# Tuning a nanobody against a DNA polymerase beta domain protein

The target is a DNA polymerase beta domain protein region from Syntrophomonadaceae.

Target sequence: MAEGKGRADISDYRVLRRRLLGLEERKKERLYRLAWQRAVDVATMLKERYGAGEVYLYGSLAWGGFDEHSDIDLFVVGLAGEYWQAYIDAEAAASPFLVSVACAEDCTESLKAKVKEKGVRL

Starting nanobody, numbered sequentially along its chain: EVQLVESGGGLVQPGGSLTLSCAASGSISMSNPAAWYRQAPGKKRELVAGILSTGKIYYMDSVKGRFTISRDNAKNSVYLQMNSLRAEDTAVYYCAAILVSPGNYYYWGQGTLVTVSS

Predicted starting complex, target first:
Amino acid sequence: MAEGKGRADISDYRVLRRRLLGLEERKKERLYRLAWQRAVDVATMLKERYGAGEVYLYGSLAWGGFDEHSDIDLFVVGLAGEYWQAYIDAEAAASPFLVSVACAEDCTESLKAKVKEKGVRL
Amino acid sequence: EVQLVESGGGLVQPGGSLTLSCAASGSISMSNPAAWYRQAPGKKRELVAGILSTGKIYYMDSVKGRFTISRDNAKNSVYLQMNSLRAEDTAVYYCAAILVSPGNYYYWGQGTLVTVSS
């Protein structure tokens, strides 16, 4: 009997696919919220403990396309003193995400301009 | 038991080169941040070079352009290529792996001696 079973199987697949897409969307939203919180935590730590004047979020978290394999990308102006320790503490504060800290003094002028124009100041 | 093992130290003339190796065993992964430190007799231990989980590298000023840190995840190892060695580079070199969970826990090797002498 092929009556309805083939159609029910196709219909079950369509329903399952919609449910899976909805679950993936909610998972991405939770991932995004957690990563944003971690970016703020890192920025606060860099300002309070390492003298950073300005911290900007850029990259996929700021501009779209962030996923579980993405780094949190931070651009930092005015970081003072113990750079290695600041980088280690940033990794700790960003856990479980990887974090990339770019200091303004080490960046190309094109990156500086893009971040100043389109980055999110934290 | 020591889980980080440094090797490659020795006696070298000024201007010479050495490659230090740090191999991790057991549960320590060198995909964590890793670093080389050194300590000369009568001096404080100082950071020489570090490599973050992202691959970002940091060098102390006096070794920039002379030393290169690198990582080989397949061998669970970190290396320090030291070129244009000077007498001031004489020290015991220590490898460290850093677990960046709360508290930042350091695993240390036993050290390998580098002597730069005429």

Every structure and binding effect described here is computed, and none is measured.

## Design 1: I98M

Q: The binder's I98, in CDR3, rests against the target's I88. How does I98M change predicted binding?

A: It erodes predicted binding severely. No reliable bound pose emerges, so the starting nanobody remains the running best. Methionine is also hydrophobic, which suggests that isoleucine's compact, branched shape matters here.

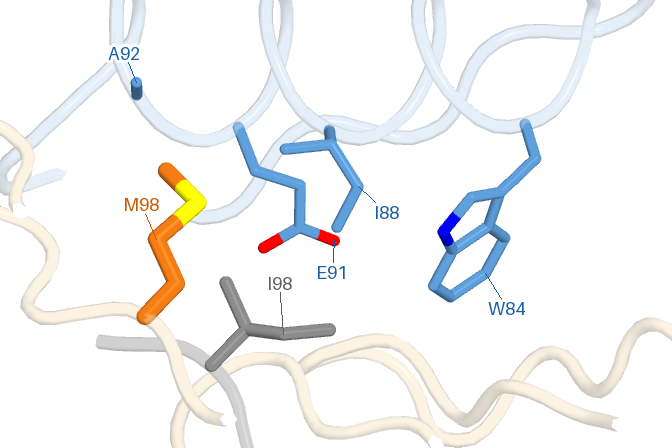
I98M is shown near target W84, I88, E91 and A92, with the old side chain gray, the new one orange and target residues blue. The close-ups each come from a single predicted structure, whose polar contacts are dashed; some don't hold up in repeat predictions, and the text doesn't count them.

## Design 2: P33A, A34M and N104I

Q: In the binder's CDR1, P33 lies against target I88 and E91, and A34 grazes target W84. In CDR3, N104 hydrogen-bonds to target D89. Would you say P33A, A34M and N104I push predicted affinity up or down?

A: Far down, in the prediction. The binder has no dependable placement, and the changes are dropped. Losing proline's rigidity may unsettle CDR1, but no single change can be blamed.

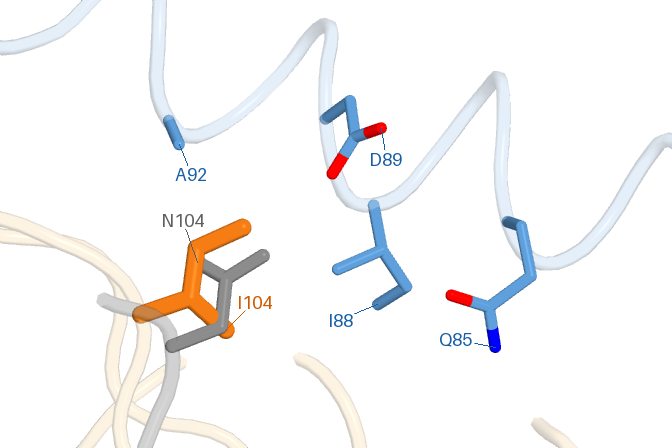
N104I appears beside target Q85, I88, D89 and A92.

## Design 3: G50D, L52I and T54N

Q: In the binder's CDR2, G50 skims target W84, L52 presses on target W84 and Y87, and T54 brushes target D71, E91, L98 and V99. What verdict describes the predicted consequence of G50D, L52I and T54N?

A: Decline. The predicted loss is large, the pose is uncertain, and the running best stands. One possible cause is the cost of burying a charged aspartate beside the target's tryptophan.

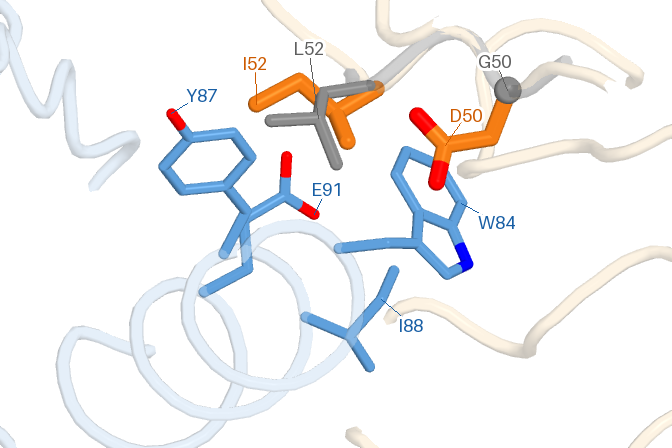
L52I and G50D are overlaid on the earlier pose, with target W84, Y87, I88 and E91.

## Design 4: P33L, A34L and G50L

Q: The binder's P33 meets target I88 and E91, while its A34 and G50 only just reach target W84. Briefly, what do P33L, A34L and G50L do to modelled binding?

A: They sharply weaken modelled binding, leave no trustworthy complex, and are discarded. Leucine offers more hydrophobic surface, but these positions may lack room for it.

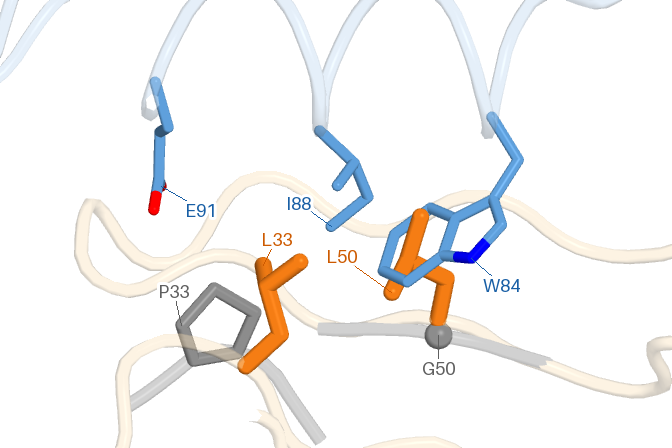
P33L and G50L are laid onto the earlier pose, near target W84, I88 and E91.

## Design 5: P33V, G50A and K56R

Q: The binder's K56, in CDR2, lies along target Y87. Its P33 contacts target I88 and E91, and its G50 grazes target W84. In your opinion, do P33V, G50A and K56R raise or lower expected affinity?

A: They greatly lower expected affinity. No clear pose is found, and nothing is kept. These changes are fairly conservative, so at least one of the positions seems to have little tolerance.

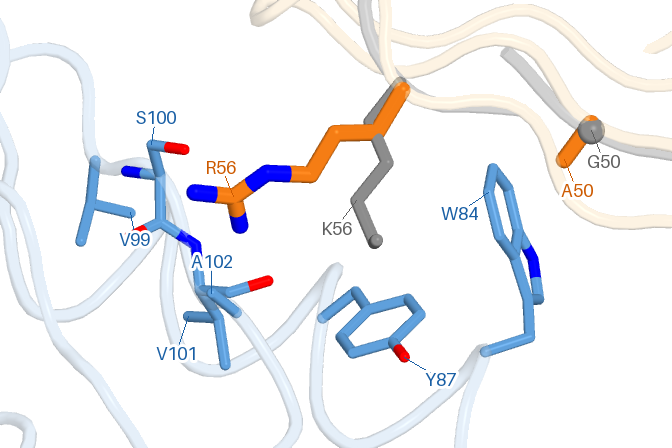
K56R and G50A are placed on the earlier pose, with target W84, Y87 and V99 through A102.

## Design 6: K56F, V100T and N104I

Q: The binder's K56 touches target Y87. In CDR3, its V100 sits against target E91 and A92, and its N104 hydrogen-bonds to target D89. Can you sum up the predicted effect of K56F, V100T and N104I?

A: Improvement. Predicted binding is stronger, and this becomes the running best. The binder's F56 and T100 keep their predecessors' partners, while its I104 trades the hydrogen bond for packing against target I88, D89 and A92. The binder's S101 also gains a hydrogen bond to target S95.

An aromatic ring beside tyrosine and a hydrophobic side chain on the helix plausibly help, though the credit cannot be divided. Since N104I also appears in design 2, the CDR1 changes now look the likelier problem there.

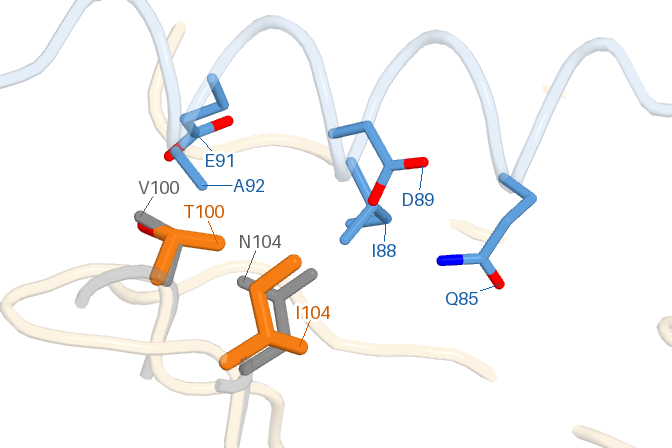
N104I and V100T are shown with target Q85, I88, D89, E91 and A92.

## Design 7: Y58M

Q: The binder's Y58, in CDR2, leans on target Y83 and W84. In short, how does Y58M alter computed binding?

A: It boosts computed binding and joins the running best. M58 retains target Y83 and W84 and also reaches Y87. A flexible side chain may follow this aromatic cluster more closely than tyrosine does.

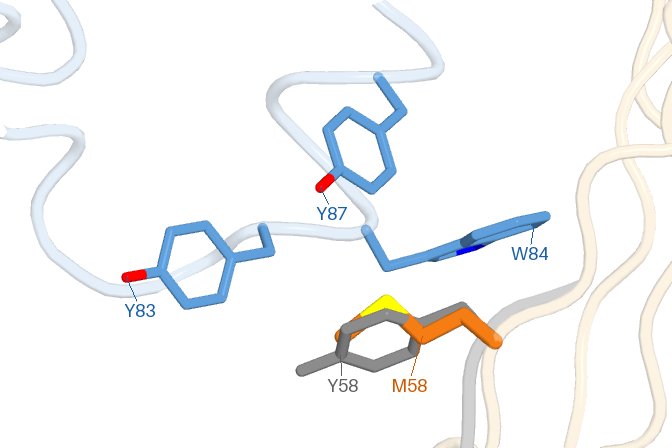
Y58M is drawn among target Y83, W84 and Y87.

## Design 8: S53T, M58H and Y105T

Q: In CDR2, the binder's S53 hydrogen-bonds to target E91, and its M58 contacts target Y83, W84 and Y87. Its Y105, in CDR3, has no lasting partner on the target. Which way do you think S53T, M58H and Y105T move predicted affinity?

A: Up, by the prediction, and all three carry forward. T53 preserves the hydrogen bond and adds contact with target L98, probably through its extra methyl group. H58 meets the same aromatic residues as methionine, and T105 still makes no steady contact. The added packing is a reasonable explanation, but S53T is not tested alone.

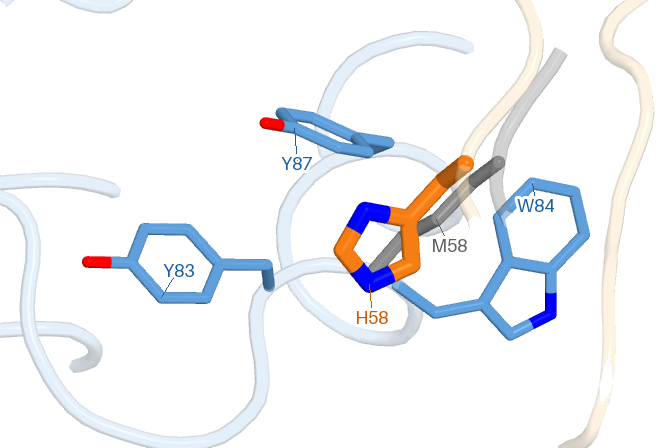
M58H is shown next to target Y83, W84 and Y87.

## Design 9: T53N, I98W and S101H

Q: The binder's T53 hydrogen-bonds to target E91 and touches target L98. Its I98 now rests on target W84 and I88, and its S101 hydrogen-bonds to target S95. Which word captures the modelled effect of T53N, I98W and S101H?

A: Decline. Modelled binding falls steeply, without a settled pose, and the running best is unchanged. Given design 1, replacing isoleucine with bulky tryptophan is a natural suspect, although the other changes may cost hydrogen bonds.

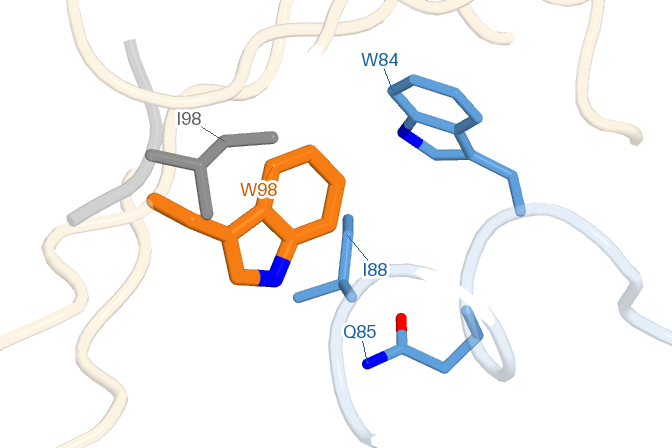
I98W appears with target W84, Q85 and I88.

## Design 10: G50M

Q: The binder's G50 makes only glancing contact with target W84. Can you explain briefly how G50M affects predicted binding?

A: It badly erodes predicted binding, yields no credible complex, and is set aside. Here the change at position 50 is isolated. Glycine's lack of a side chain probably leaves space for the target's tryptophan, so a faint contact need not mean a gap worth filling.

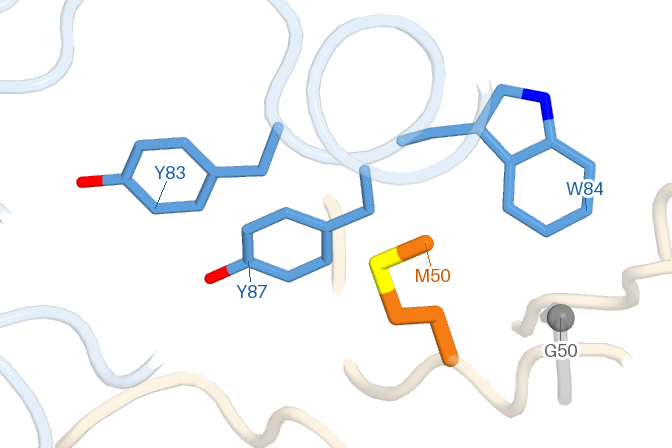
G50M is drawn beside target Y83, W84 and Y87.

## Design 11: T53R

Q: The binder's T53 hydrogen-bonds to target E91 and lies against target L98. What is your view: does T53R send computed affinity up or down?

A: Neither direction, it seems. Computed affinity is about the same, and the running best keeps threonine. R53 forms a salt bridge with target E91 and packs against both E91 and L98. The charge pairing may merely offset the cost of ordering and partly desolvating a long side chain.

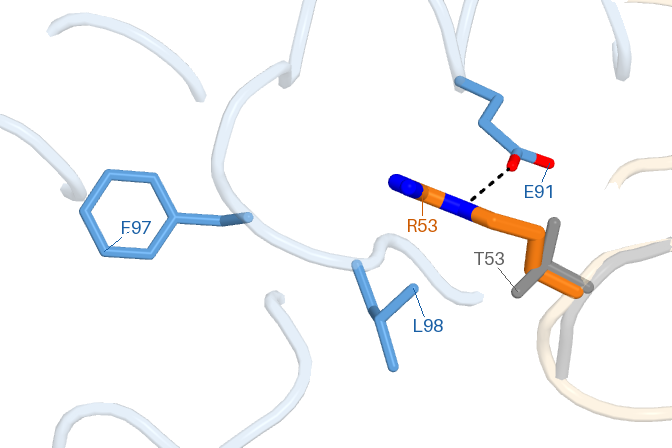
T53R is shown with target E91, F97 and L98.

## Design 12: I51V, T100H and I104L

Q: The binder's I51, in CDR2, brushes target W84. Its T100 meets target E91 and A92, and its I104 now covers target I88 and A92. What is predicted for I51V, T100H and I104L?

A: Decline. Predicted binding is weaker, so the changes are left behind. V51 and H100 keep the previous partners, but L104 loses target A92.

Elsewhere, the binder's L52 gains target I88 and E91, and its T53 gains a backbone hydrogen bond to E91. However, binder P33 parts from target E91, binder I98 parts from target W84, and binder S101 loses its hydrogen bond to target S95. This suggests that the nanobody shifts into a poorer fit.

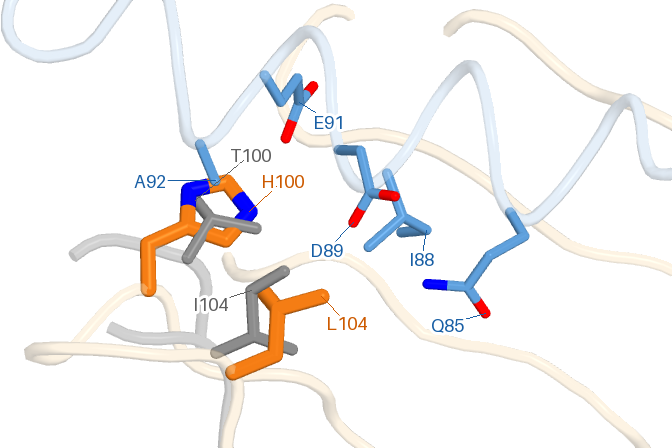
I104L and T100H appear alongside target Q85, I88, D89, E91 and A92.

## Design 13: G50W, H58D and Y106N

Q: The binder's G50 skims target W84, and its H58 sits against target Y83, W84 and Y87. Its Y106, in CDR3, hydrogen-bonds to target Q85. Put briefly, how do G50W, H58D and Y106N change expected binding?

A: They greatly reduce expected binding, with no convincing pose, and none is retained. Tryptophan at position 50 could be enough to explain this, though aspartate also seems a poor partner for an aromatic patch.

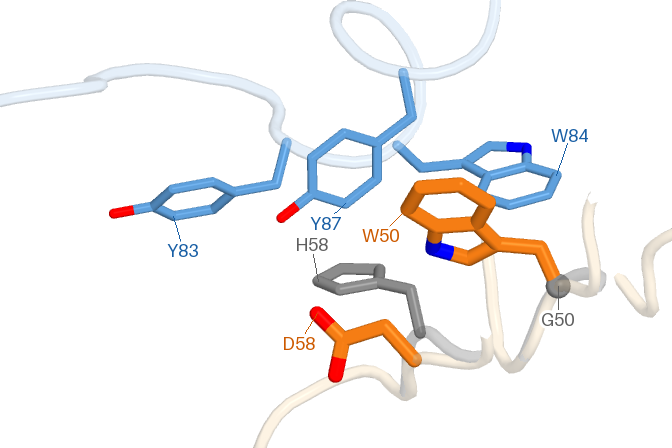
H58D and G50W are superimposed on the earlier pose, with target Y83, W84 and Y87.

## Design 14: P33W, A35W and I51M

Q: The binder's P33 contacts target I88 and E91. Its A35, also in CDR1, nestles against target W84, which its I51 touches lightly. Would you expect P33W, A35W and I51M to take modelled affinity up or down?

A: Down, by a wide modelled margin. The bound arrangement is unresolved, and the running best holds. Tryptophans replacing small residues already in contact probably crowd the target's helix.

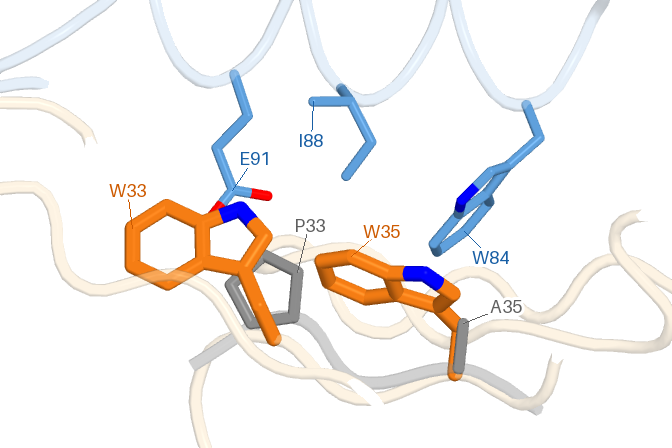
P33W and A35W are set onto the earlier pose, beside target W84, I88 and E91.

## Design 15: G50W, F56I and H58W

Q: In the binder, G50 grazes target W84, F56 rests on target Y87, and H58 meets both of these and target Y83. What verdict fits the computed result of G50W, F56I and H58W?

A: Decline. Computed binding is far weaker, no firm pose appears, and the design is dropped. Crowding around target W84 is again plausible, though the separate effects at positions 56 and 58 are unknown.

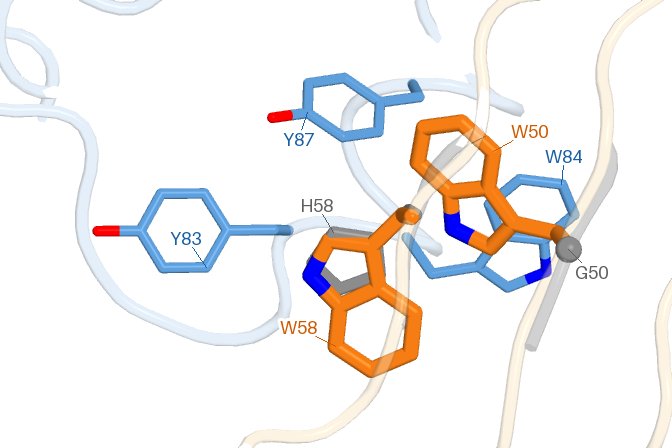
H58W and G50W are overlaid on the earlier pose, among target Y83, W84 and Y87.

## Design 16: T100N

Q: The binder's T100 presses on target E91 and A92. What does T100N do to predicted binding?

A: It erodes predicted binding heavily, so threonine stays. N100 touches target A92 and hydrogen-bonds to its backbone but gives up E91, while binder T53 gains a backbone hydrogen bond to that glutamate. Packing disappears between binder T54 and target L98, binder H58 and target Y83, and binder I98 and target W84.

Valine and threonine both branch close to the backbone, and that shape may help seat the whole interface. The new hydrogen bonds apparently cannot repay the lost packing.

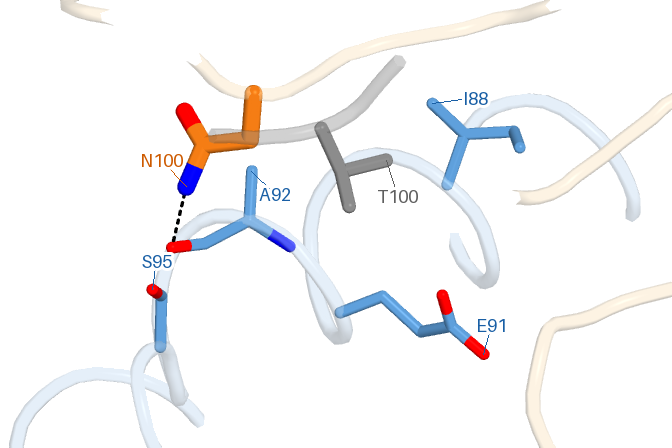
T100N is shown near target I88, E91, A92 and S95.

## Design 17: A35L, H58F and Y106Q

Q: The binder's A35 abuts target W84, its H58 contacts target Y83, W84 and Y87, and its Y106 hydrogen-bonds to target Q85. Do you think A35L, H58F and Y106Q drive expected affinity up or down?

A: Down. The expected drop is large, the binder cannot be placed with confidence, and the changes are not kept. Phenylalanine seems chemically suited to aromatic neighbors, so crowding by leucine or a lost hydrogen bond may matter more, but neither is isolated.

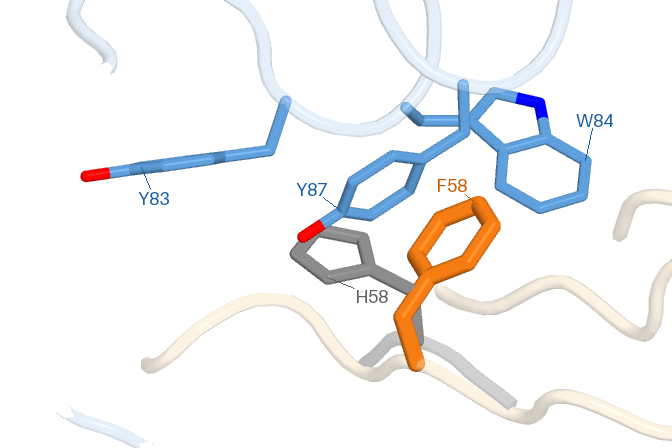
H58F is laid onto the earlier pose, with target Y83, W84 and Y87.

## Design 18: A35F, G50V and T100R

Q: The binder's A35 lies against target W84, its G50 brushes the same residue, and its T100 meets target E91 and A92. How would you describe the predicted effect of A35F, G50V and T100R?

A: Decline. Predicted binding is much poorer, no reliable complex forms, and the running best remains. Each change enlarges a small residue facing the target, so any of them could obstruct the fit.

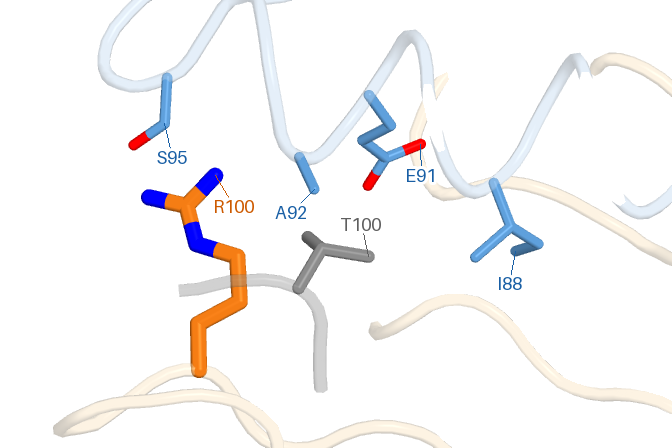
T100R is placed on the earlier pose, near target I88, E91, A92 and S95.

## The overall best and what the target wants

Design 8 is the overall best, carrying S53T, K56F, Y58H, V100T, N104I and Y105T. Its predicted binding is far better than the starting nanobody's, and its interface is modelled with confidence.

Final sequence: EVQLVESGGGLVQPGGSLTLSCAASGSISMSNPAAWYRQAPGKKRELVAGILTTGFIHYMDSVKGRFTISRDNAKNSVYLQMNSLRAEDTAVYYCAAILTSPGITYYWGQGTLVTVSS

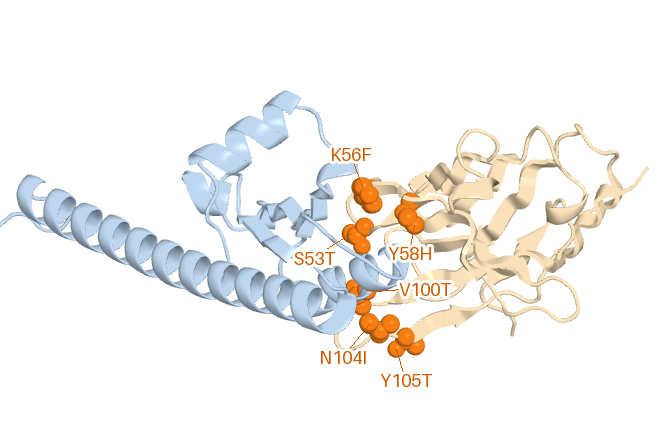
The whole final complex shows the target in pale blue and the binder in pale orange, with side chains that differ from the start as orange spheres.

The predictions favor a binder that fits closely around the target's helical surface from Y83 to A92 and leaves room for W84. That tryptophan is enclosed by the binder's A35, L52, H58 and I98, with packing from framework L47 and a hydrogen bond from framework Y37. Target Y87 meets the binder's L52, F56 and H58. At binder position 58, methionine outperforms tyrosine, and histidine belongs to the best combination.

Along target I88, E91 and A92, the favored binder side chains are compact or branched: proline at 33, isoleucine at 98 and 104, and threonine at 100. Around this core, the binder's hydroxyl-bearing T53, S101 and Y106 hydrogen-bond to target E91, S95 and Q85, respectively, while its T53 and T54 touch target L98. Arginine serves about as well at 53.

The predictions argue most directly against G50M, I98M and T100N, each very costly alone. Every design that replaces the binder's G50 or P33, or enlarges its A35, also fares far worse, although the evidence for P33 and A35 comes only from combined changes. Overall, the predictions favor keeping the small residues around target W84 small, and preserving close packing over adding bulk or hydrogen bonds at its expense.